User: The target is a transcriptional regulator from Pseudomonadota, and the binder is an antibody Fv directed at a site made mainly of helices and loops.

Target sequence: MMEVKAVIRPSKLPALRTALMETPGFPGMTVAKVEGCSAPSKTSKANIKDELTDYSAKVRVEIICNDEVAEVLMDRIVTVCQTGQVGDGVVWCTPVPKAFFIAKSTA

Starting Fv: VH: EVQLVQSGAEVKKPGESLKISCKGSGYNDYFYPIGWVRQMPGKGLEWMGMILLLDSDAYYSEKFKVQVTISADKSISTAYLQWSSLKASDTAMYYCARLGEIGRGALYYWGQGTLVTVSS VL: DIVMTQTPLSLSVTPGQPASISCRSSQSLVDGFGNIGLHWYLQKPGQSPQLLIYEASKRASGVPDRFSGSGSGTDFTLKISRVEAEDVGVYYCMQFFEGPYTFGQGTKVEIK

How should I read the comparisons?

Expert: The structures and binding effects, however reasonable they look, are computed rather than measured. Each round is compared with the parent sequence, meaning the best design so far. H: and L: mark the antibody's heavy and light chains, and residues without a prefix belong to the target. Numbering runs sequentially along each chain and follows no antibody scheme.

User: What does H:L52N/H:I102F do?

Expert: The pair is predicted to improve binding, and this design becomes the parent sequence. In CDR-H3, H:Ile102 only grazes Asp75, whereas the larger phenylalanine ring lies against Glu71, Met74, Asp75 and Val78. In CDR-H2, H:Asn52 trades leucine's packing on Val80 for a hydrogen bond to that residue's backbone. Nearby, H:Leu54 shifts from Ala15 to Val80, and H:Phe31 loses a backbone hydrogen bond to Thr79. The ring's broad contact is a plausible source of the gain, but this round cannot separate the two changes.

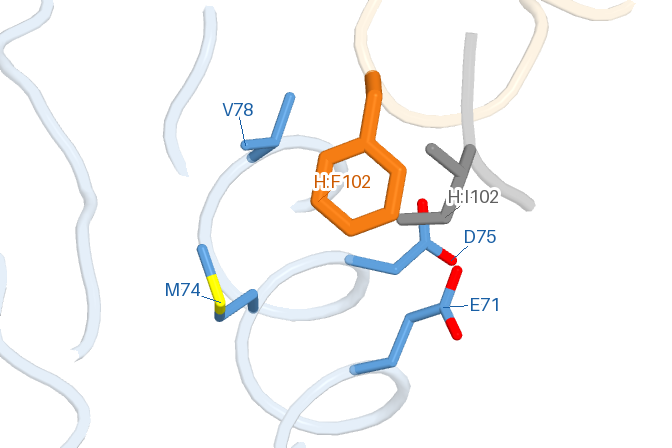
H:I102F is shown with Glu71, Met74, Asp75 and Val78, with the old side chain gray, the new one orange and target residues blue. Dashes in these pictures mark polar contacts in a single prediction; the discussion ignores those that don't recur across predictions.

User: What about L:D31H/L:E98Y?

Expert: Predicted affinity falls, so neither change is kept. Position L:31 in CDR-L1 has no lasting target contact with either side chain. In CDR-L3, L:Tyr98 rests on Val86 as the glutamate does, and L:Tyr101 gains a hydrogen bond to the Gly84 backbone. The pair removes two negative charges, but the contacts do not explain the decline.

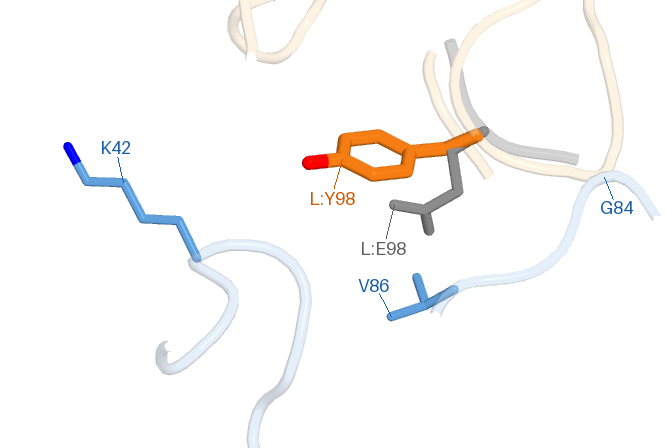
L:E98Y is shown with target Lys42, Gly84 and Val86.

User: How does L:S28G fare?

Expert: Predicted binding is about the same, and the parent sequence stays. L:Ser28 in CDR-L1 just brushes Lys42, and glycine gives up that touch. Elsewhere, H:Leu54 meets Ala19 and H:Lys74 forms a salt bridge with Glu22, with no net benefit. The serine seems to contribute little.

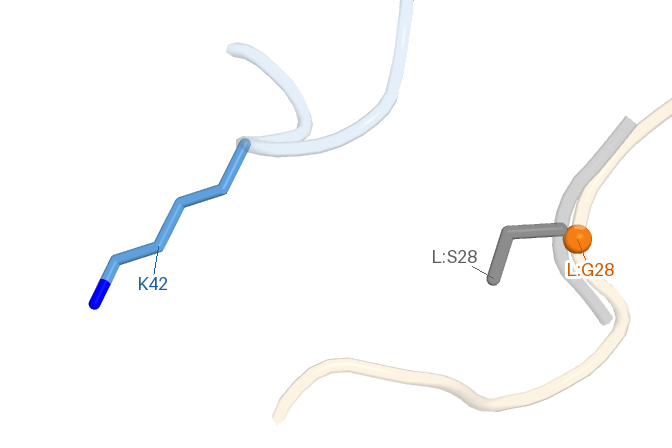
L:S28G appears beside target Lys42.

User: And H:Y32V/H:F102H?

Expert: Together they are predicted to impair binding and are dropped. H:Tyr32 in CDR-H1 hydrogen-bonds to Asp75 and Arg76 and leans on Thr79, while the shorter valine holds none of these. H:His102 makes a hydrogen bond to Asp75 in place of phenylalanine's broad packing. New contacts, including a salt bridge from H:Arg104 to Asp75, do not make up the difference. Either change, or both, could be responsible.

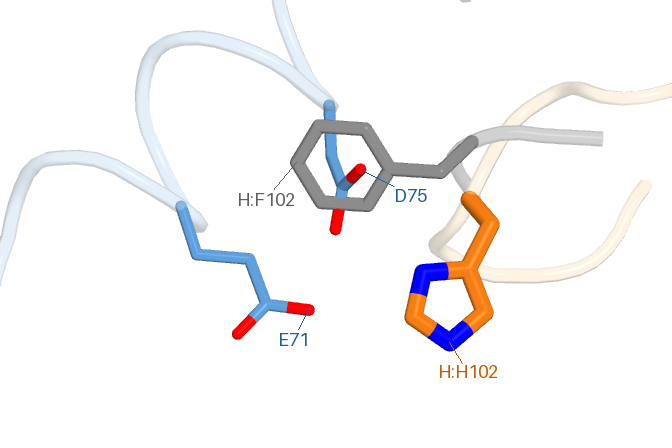
H:F102H is shown with target Glu71 and Asp75, the old binder overlaid on the new pose.

User: What happens with L:G32D?

Expert: It lowers predicted affinity, so glycine stays. Neither residue at this CDR-L1 position keeps contact with the target, which leaves no direct explanation. Glycine can adopt backbone shapes that other residues find costly, but whether that matters here is conjecture.

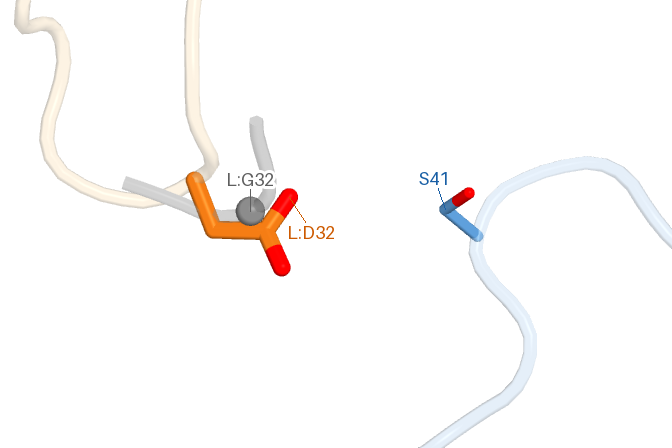
L:G32D is drawn with target Ser41.

User: What is the effect of H:F102E?

Expert: Predicted affinity falls, and phenylalanine is retained. Glutamate loses all the ring's packing along Glu71, Met74, Asp75 and Val78, and H:Tyr32 loses its hydrogen bond to Asp75. Added packing at Ala15 and Gln82 does not compensate. A carboxylate probably suits this already acidic patch poorly, whereas a neutral ring can cover its nonpolar atoms. As a single change, this supports the value of H:Phe102.

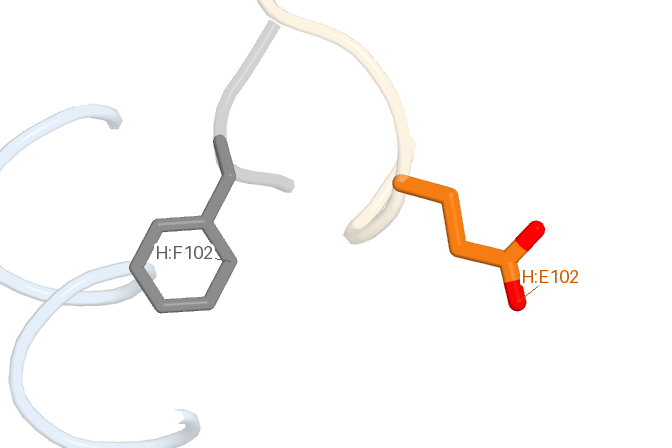
H:F102E is shown with the old binder overlaid on the new pose and no target residue near enough to draw.

User: How about H:Y30T/H:F31T/L:G99Y?

Expert: This combination is predicted to impair binding and is set aside. In CDR-H1, the hydrogen bond from H:Tyr30 to Glu22 dwindles to a glancing contact. H:Thr31 still meets Ala19 and Arg76 but lacks phenylalanine's reach to Glu22. In CDR-L3, L:Gly99 has a backbone-to-backbone hydrogen bond with Gly84, which tyrosine replaces with simple packing. Both chains give something up, so the cost cannot be assigned to one change.

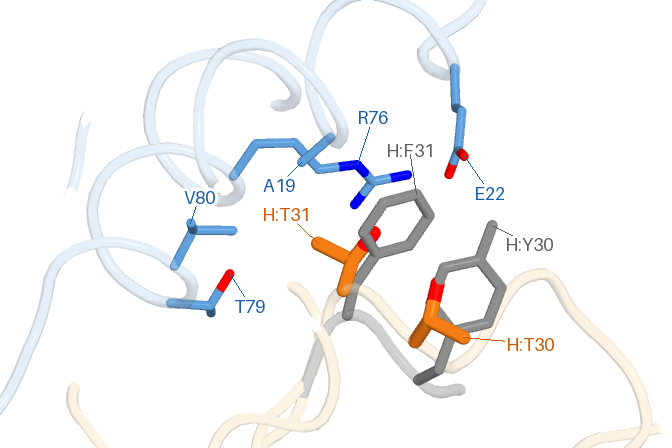
H:F31T and H:Y30T are shown with target Ala19, Glu22, Arg76, Thr79 and Val80.

User: What comes of H:N52L/H:G103T/L:F96W?

Expert: Predicted affinity rises, and all three enter the parent sequence. H:Leu52 returns, packing against Val80 in place of asparagine's hydrogen bond. H:Phe31 regains its backbone bond to Thr79, H:Leu54 moves from Val80 back to Ala15, and H:Tyr59 exchanges a hydrogen bond to Lys12 for packing on Gly84.

H:Thr103, like the glycine before it, has no stable target contact, and L:Trp96 only skims Gln82, as phenylalanine does. No single change can take the credit, though the result suggests that asparagine at H:52 is dispensable.

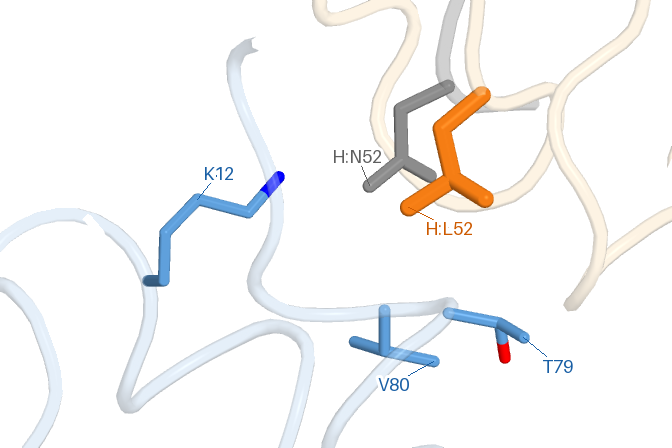
H:N52L is drawn with target Lys12, Thr79 and Val80.

User: What does L:Y101F do?

Expert: It leaves predicted affinity essentially level and is not adopted. L:Tyr101 in CDR-L3 lightly touches Gln82 and Gly84, while phenylalanine settles against Gly84. The hydroxyl appears to matter little when the ring is preserved.

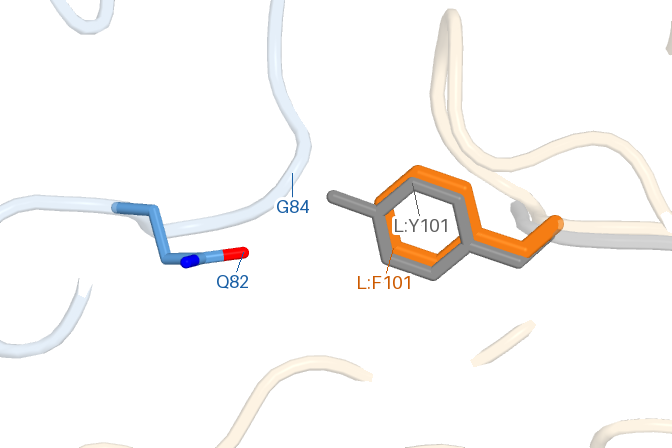
L:Y101F appears with target Gln82 and Gly84.

User: And H:N28D/L:Y101E?

Expert: These changes are predicted to impair binding, so the parent sequence stands. H:Asp28 in CDR-H1 turns a faint contact with Arg76 into a salt bridge. L:Glu101 keeps only a slight touch on Gly84, and H:Tyr59 loses its packing there. Replacing a ring with a charge beside this target loop may cost more than the salt bridge returns, although neither change is tested alone.

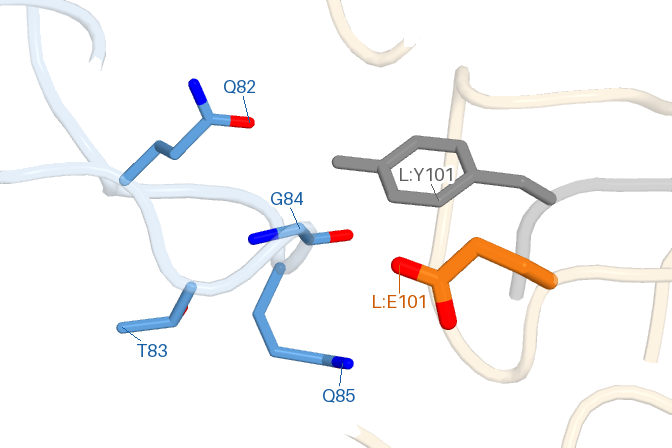
L:Y101E is shown with target Gln82, Thr83, Gly84 and Gln85.

User: How does H:L54V compare?

Expert: Predicted affinity drops, and leucine remains. H:Leu54 in CDR-H2 spans Ala15 and Thr18 on a target helix, but valine reaches only Thr18. H:Tyr59 also swaps its Gly84 packing for a hydrogen bond to Lys12. Leucine and valine are both nonpolar, so the difference probably lies in length and shape.

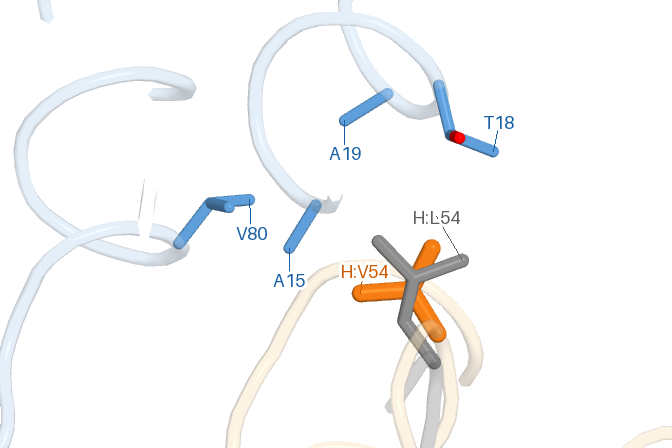
H:L54V is drawn with target Ala15, Thr18, Ala19 and Val80.

User: What about H:L52Y?

Expert: It is predicted to impair binding severely and is discarded. Tyrosine still contacts Val80, but H:Pro33 loses its packing against Thr79 and Gln82, and H:Asp55 loses its salt bridge to Lys12. A new hydrogen bond from H:Tyr59 to Lys12 does not offset this. The ring is likely too bulky for a spot that accommodates leucine or asparagine, and so displaces its neighbors.

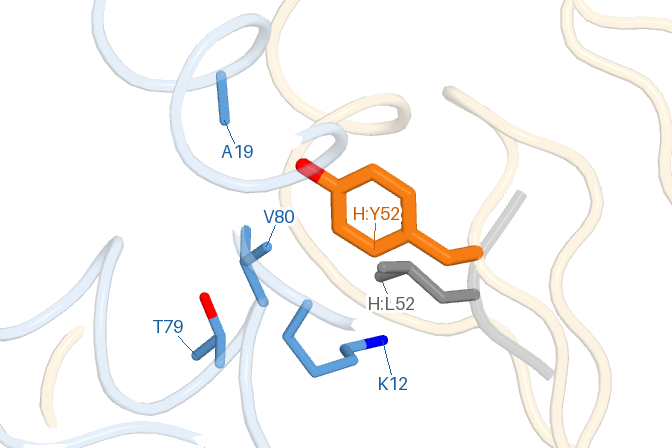
H:L52Y is shown with target Lys12, Ala19, Thr79 and Val80.

User: What happens with H:Y30I?

Expert: The change is predicted to improve binding and joins the parent sequence. Although H:Tyr30 bonds to Glu22 in earlier designs, it has no persistent target contact going into this round, and isoleucine has none either. The contacts therefore do not account for the gain. An indirect effect on the shape of CDR-H1 is one possibility.

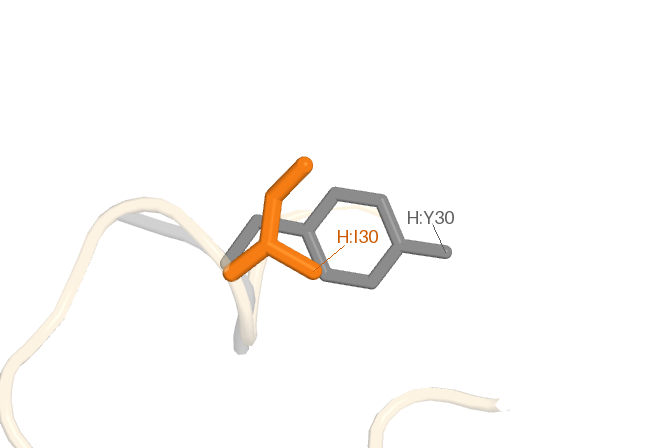
H:Y30I is shown with no target residue close enough to draw.

User: How does H:F31D/L:W96L turn out?

Expert: Predicted affinity falls steeply, and both changes are rejected. H:Asp31 keeps contact with Ala19 and Arg76 and even forms a salt bridge to the latter, but it loses the backbone bond to Thr79 and puts a negative charge near Glu22. L:Trp96 hydrogen-bonds to Gln82 in the current parent sequence, which leucine's side chain cannot do, and H:Pro33 also comes away from Gln82. Charge repulsion and the looser hold on Gln82 may both contribute.

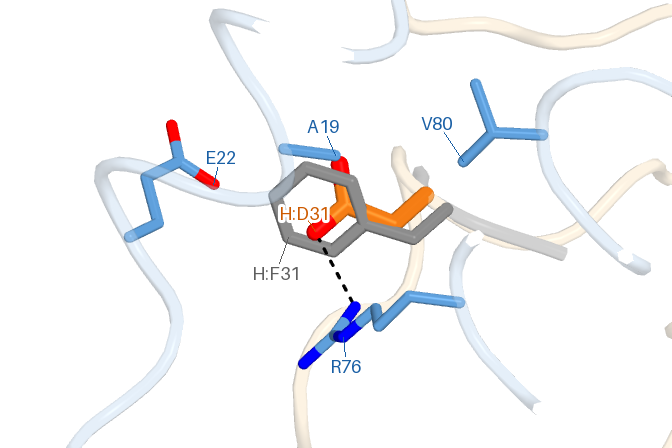
H:F31D appears with target Ala19, Glu22, Arg76 and Val80.

User: What is the effect of H:D57P?

Expert: A large fall in predicted affinity means aspartate stays. H:Asp57 in CDR-H2 forms a salt bridge with Lys12, while proline makes no lasting contact. Hydrogen bonds from H:Tyr32 to Asp75 and from L:Glu98 to Thr43 disappear too. Losing the charge pair probably hurts, and the distant losses suggest that proline's constrained backbone may also alter how the Fv sits.

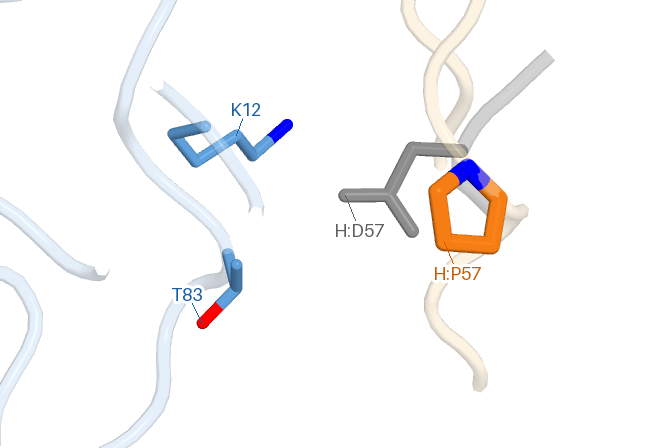
H:D57P is drawn with target Lys12 and Thr83.

User: Which design is best overall?

Expert: It is the one carrying H:Y30I/H:I102F/H:G103T/L:F96W, with H:52 back at its original leucine. It is predicted to bind far better than the starting Fv, with moderate confidence in the modelled interface.

Final Fv: VH: EVQLVQSGAEVKKPGESLKISCKGSGYNDIFYPIGWVRQMPGKGLEWMGMILLLDSDAYYSEKFKVQVTISADKSISTAYLQWSSLKASDTAMYYCARLGEFTRGALYYWGQGTLVTVSS VL: DIVMTQTPLSLSVTPGQPASISCRSSQSLVDGFGNIGLHWYLQKPGQSPQLLIYEASKRASGVPDRFSGSGSGTDFTLKISRVEAEDVGVYYCMQWFEGPYTFGQGTKVEIK

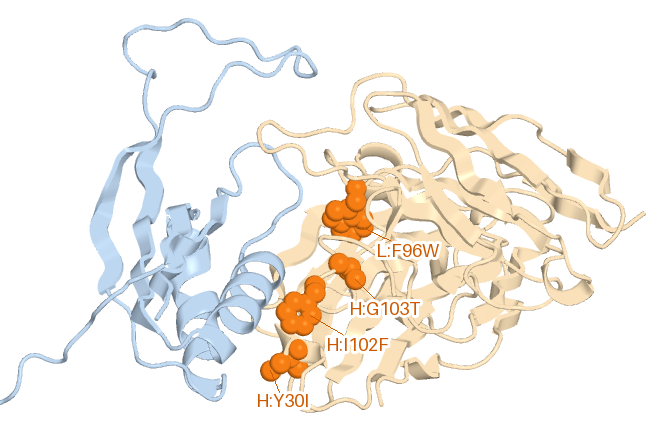
The whole final complex is shown with the target pale blue, the binder pale orange and side chains that differ from the start as orange spheres.

User: What does this target want from a binder?

Expert: Along the helix running from Glu71 to Val80, the predictions favor aromatic side chains: H:Phe102 against Glu71, Val72 and Asp75, H:Tyr32 at Asp75 and Thr79, and H:Phe31 between Arg76 and Ala19. Of these, only H:102 is tested alone. In CDR-H2 they favor leucine at H:52 on Val80 and at H:54 on Ala15, with the acidic H:Asp55 and H:Asp57 paired to Lys12.

At the loop from Gln82 to Val86, the favored design has hydrogen bonds from L:Trp96 and the L:Gly99 backbone, packing from L:Glu98, and a ring at L:101, where tyrosine and phenylalanine serve about equally. Most of that evidence comes from combined changes. Isoleucine is preferred to tyrosine at H:30, for no evident reason in the contacts.

The predictions disfavor a bulky ring at H:52, the shorter valine at H:54, proline at H:57, and acidic side chains at H:102, L:32 and possibly H:31. They also argue against giving up existing contacts for a new salt bridge, since several variants gain one and still lose predicted affinity.